# Side-chain requirements for a minibinder against a Bacillales zinc ribbon protein

The target, a putative zinc ribbon domain-containing protein from Bacillales: MTKTFCQSCSMPMVDAHILGTEKDGSKNSEYCLYCYEEGAFKQPDITMEQMIEICVPFLKEEGMEENAARAMLQKHLPELARWKTVS

The starting minibinder, 73 residues long: SESEVEKIILALLGLMVYLKWRIKELERELRRGGVSERRRRKIERIIRSARKKLEPYAELFKQALEELRRMRQ

The target site combines helical residues, including F58, L59, E62, M72, K75 and H76, with loop residues such as P12, V14, Y34 and M64. The binder's first helix supplies most contacts, supported by its second. Each step swaps one or two binder residues in the working design, the best so far. All structures and outcomes are predictions, with no measured affinities behind them.

## 1. Y18I

Binder Y18, in the first helix, rests against target I18. The swap is predicted to weaken binding and is dropped. Isoleucine retains that contact and reaches target M11, but binder S3 loses its hydrogen bond to target K75. The position may prefer an aromatic ring.

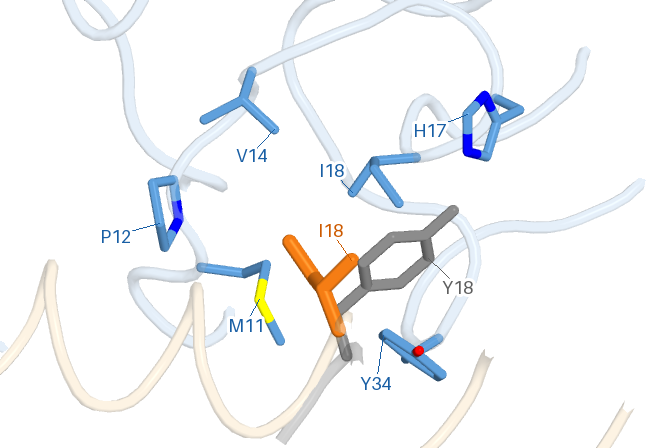
Y18I, with the old side chain gray, the new one orange, and target residues, including M11, I18 and Y34, blue. Dashes in these pictures mark polar contacts in a single prediction; some don't hold up in repeat predictions, and the text doesn't count them.

## 2. K24R and L68E

First-helix K24 has no stable target contact, while second-helix L68 grazes target M64. The pair comes out behind in the prediction and is discarded. Neither position changes partners. Binder Y18 gains a hydrogen bond to target D15 and binder S3 loses its own, leaving the cause unclear.

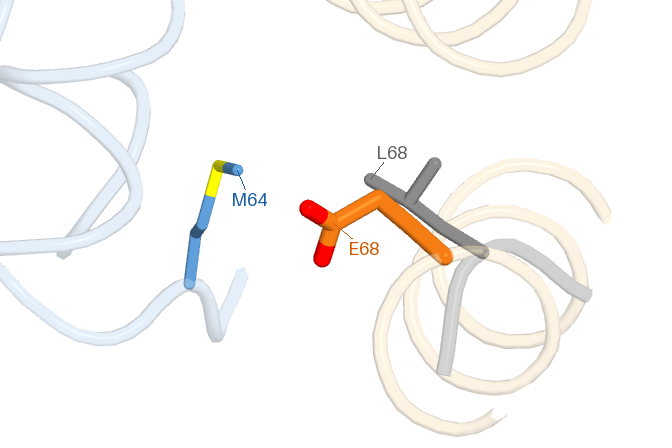
L68E beside target M64.

## 3. W21M

In the first helix, W21 lies against target Y34. The predicted effect is positive, and M21 enters the working design. Methionine keeps the contact, and binder Y18 now also meets Y34, perhaps because a slimmer, flexible neighbour leaves it room.

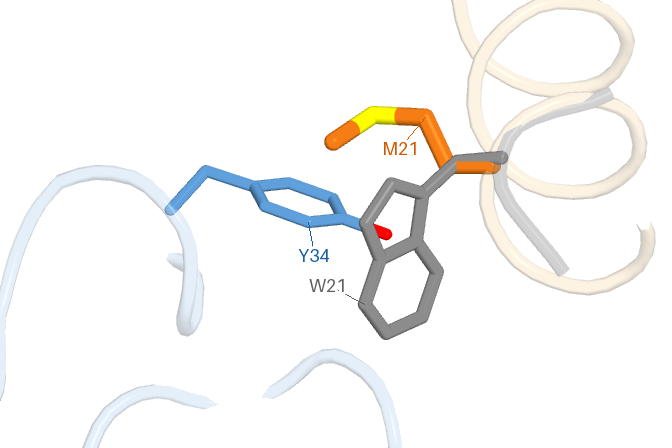
W21M beside target Y34.

## 4. L10M and L15I

Both leucines belong to the first helix: L10 contacts target M72 and H76, and L15 contacts target P12 and V14. The variant is far inferior by the score and is set aside. Methionine retains only M72, isoleucine merely brushes P12, and the binder's S3 hydrogen bond disappears. Leucine's shape probably matters, though the swaps cannot be judged separately.

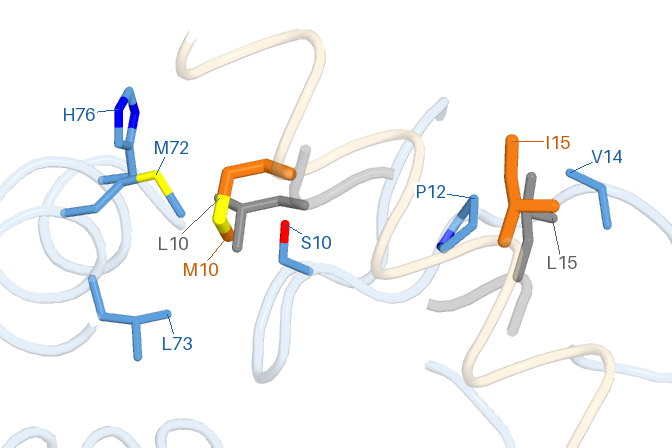
L10M and L15I with target P12, V14, M72 and H76.

## 5. L68R

Binder L68 makes only glancing contact with target M64. The prediction is essentially unchanged, so leucine stays. Arginine sits more fully against M64, suggesting that extra contact here is worth little.

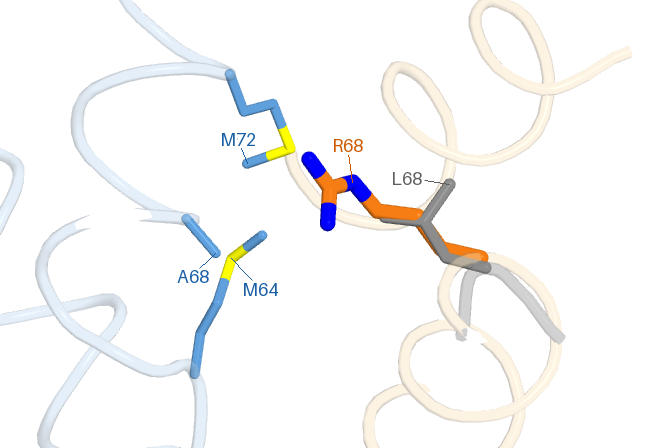
L68R near target M64, A68 and M72.

## 6. E6L

First-helix E6 lies against target M72 and H76, forming a salt bridge with target K75 and a hydrogen bond with H76. Leucine comes out far behind in the prediction and is rejected. The complex cannot be modelled reliably, so its contacts are unknown. Losing the carboxylate's polar interactions is a plausible cause.

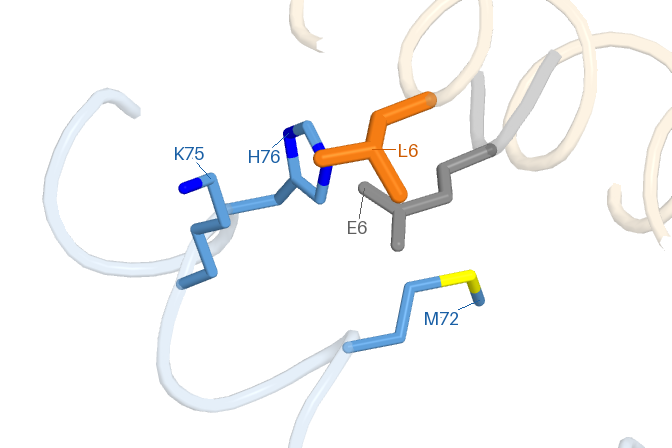
E6L with target M72, K75 and H76.

## 7. E6R

The same glutamate, partner to target K75 and H76, now becomes arginine. This is predicted to weaken binding greatly, and E6 remains. Arginine touches target M72 and K75 without either polar bond, binder R72 ends up near the like-charged K75, and binder S3, K7 and Y18 lose contacts. Both swaps at this position point to a need for negative charge.

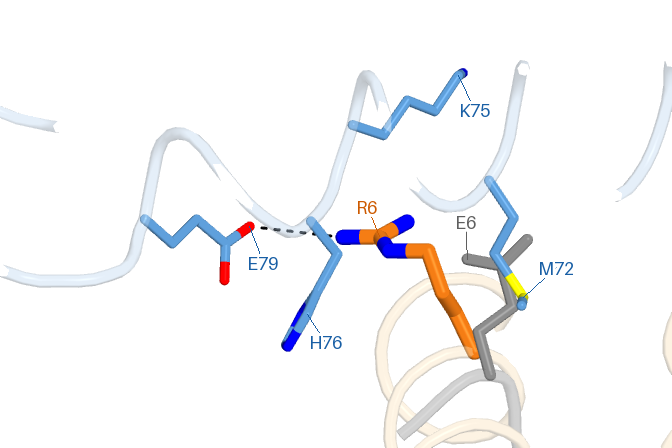
E6R with target M72, K75, H76 and E79.

## 8. L13V and A58P

First-helix L13 sits against target F58 and L59, whereas second-helix A58 has no lasting partner. Together the swaps are superior by the score, and both are carried forward. Valine preserves the hydrophobic contacts, and proline grazes target E62. Binder Y18 gains target V14 and D15, while binder K20 loses target E61 and binder L65 loses target G63. The binder may settle more favorably against the target's loop, but neither swap can take sole credit.

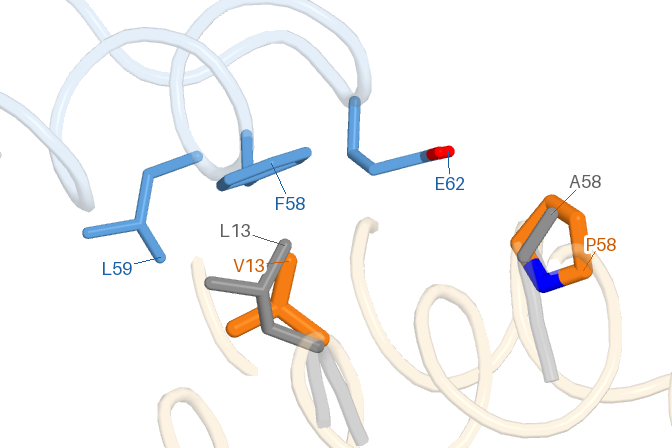
L13V and A58P with target F58, L59 and E62.

## 9. G14M

Binder G14, in the first helix, lightly touches target M11 and P12. The predicted effect is strongly negative, so glycine stays. The binder shifts: methionine meets target C9, M51 and L77, while binder L10 leaves target M72 and binder V13 leaves target F58. The original arrangement probably lacks room for this side chain.

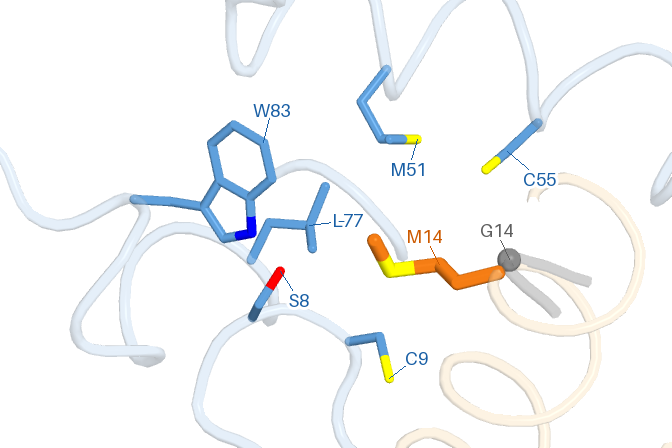
G14M, with the old binder overlaid on the new pose, near target C9, M51 and L77.

## 10. M16I

First-helix M16 leans on target E62. The swap is predicted to strengthen binding and joins the working design. Isoleucine has the same partner, so contacts do not explain the gain. A less flexible side chain may cost less to hold in place.

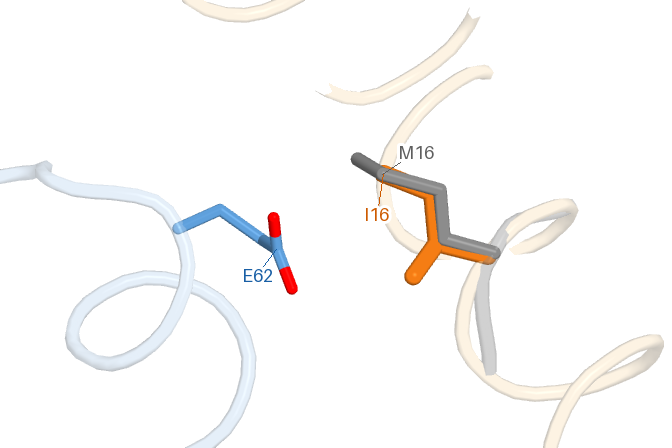
M16I beside target E62.

## 11. P58R

Binder P58 only skims target E62. Arginine is inferior by the score, and proline is retained. New salt bridges link R58 to E62 and binder K20 to target E61, but binder F61 loses target M64. That hydrophobic contact may outweigh ion pairs that must compete with water.

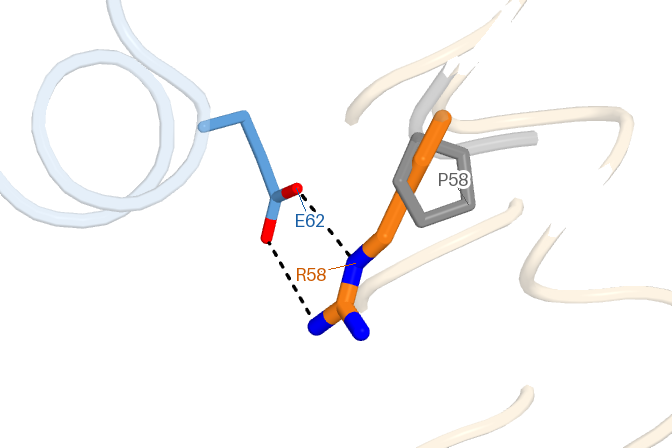
P58R beside target E62.

## 12. V17I and E25Q

Along the first helix, V17 contacts target F58 and E25 brushes target H17. The predicted effect is negative, and neither swap is kept. Isoleucine still meets F58, while glutamine has no stable partner. Crowding or the lost charge could be responsible.

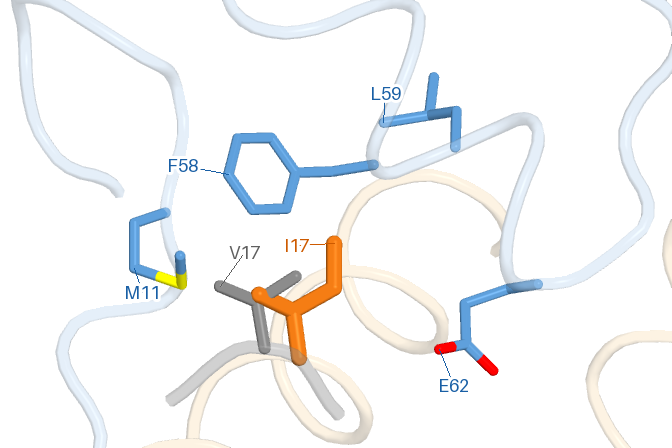
V17I with target M11, F58, L59 and E62.

## 13. K42E and R72Q

Neither second-helix residue consistently touches the target. The pair comes out about level in the prediction and is not adopted. The replacements also make no lasting contact, which probably explains the tolerance.

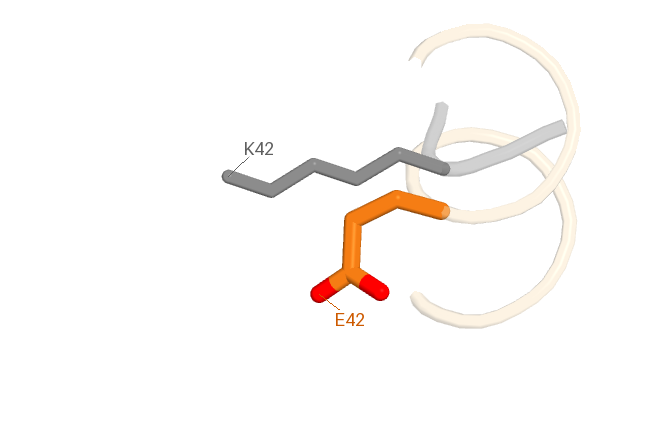
K42E, with no target residue close enough to draw.

## 14. K20R

First-helix K20 forms a salt bridge with target E62. Predicted binding hardly changes, and lysine stays. Arginine makes the same bridge, so either positive side chain appears adequate.

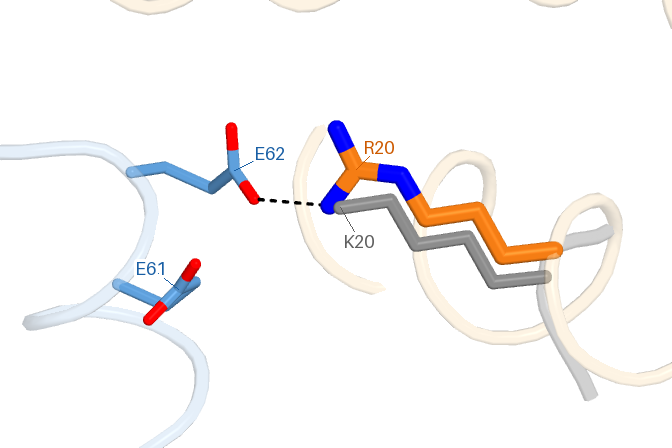
K20R with target E61 and E62.

## 15. A11T

Binder A11, in the first helix, rests on target F5. The variant is comparable by the score, and alanine remains. Threonine keeps F5 and adds target P12, suggesting room for a slightly larger group but little reward.

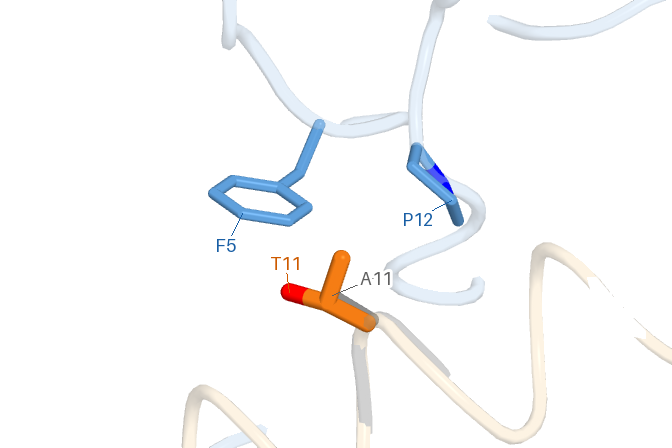
A11T with target F5 and P12.

## 16. E27Q

First-helix E27 has no persistent target partner. The predicted effect is neutral, leaving the working design unchanged. Glutamine also finds no partner, so this charge seems unimportant to the interface.

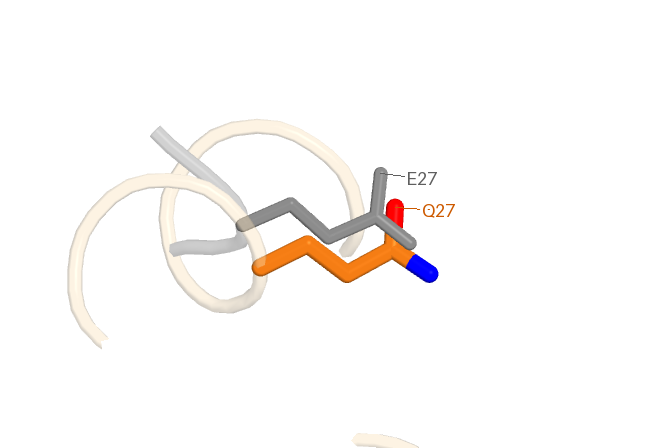
E27Q, with no target residue within drawing range.

## 17. G14N and Y18M

Binder G14 grazes target M11 and P12. Binder Y18 now contacts target V14, D15, H17, I18 and Y34, with a hydrogen bond to D15. The pair is predicted to weaken binding sharply and is discarded. In a shifted pose, asparagine hydrogen-bonds to the backbone of target C9, and methionine touches only target C35. Binder L10 loses target M72, and binder L15 loses target P12. The shift recalls G14M and suggests crowding, although losing tyrosine may also contribute.

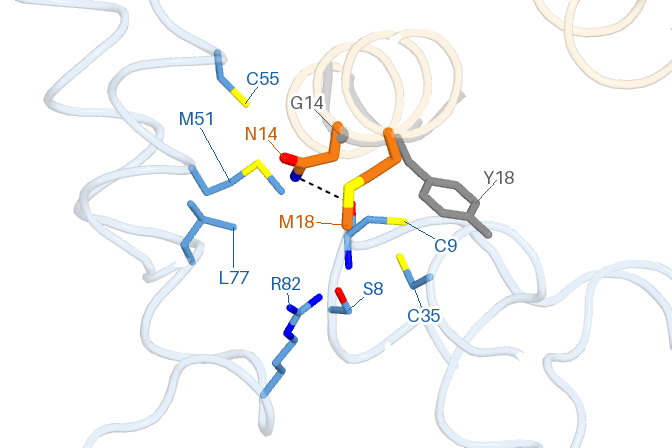
G14N and Y18M, with the old binder overlaid on the new pose, near target C9, C35 and L77.

## The final design and what the target favors

The best design carries L13V, M16I, W21M and A58P. It comes out far ahead of the start in the prediction, with a confidently modelled interface.

Its sequence: SESEVEKIILALVGLIVYLKMRIKELERELRRGGVSERRRRKIERIIRSARKKLEPYPELFKQALEELRRMRQ

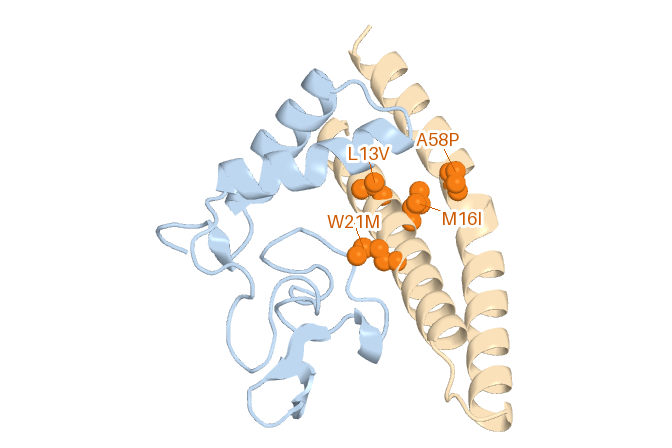
The final complex, with the target pale blue, the binder pale orange and the changed side chains as orange spheres.

The predictions favor a largely hydrophobic first-helix face flanked by charges: glutamate at binder position 6 for target K75 and H76, and lysine or arginine at 20 for target E62. Between them, they favor glycine at 14, isoleucine at 16 and a small residue at 11. Leucines at 10 and 15, valines at 13 and 17, and proline at 58 are also preferred, though only on evidence from paired swaps. Binder Y18 and M21 suit the patch around target Y34, while binder F61 and L65 cover target M64.

The predictions argue against replacing the binder's E6 or Y18, enlarging G14, or trading hydrophobic packing for extra salt bridges. Changing charges away from the interface brings no predicted gain.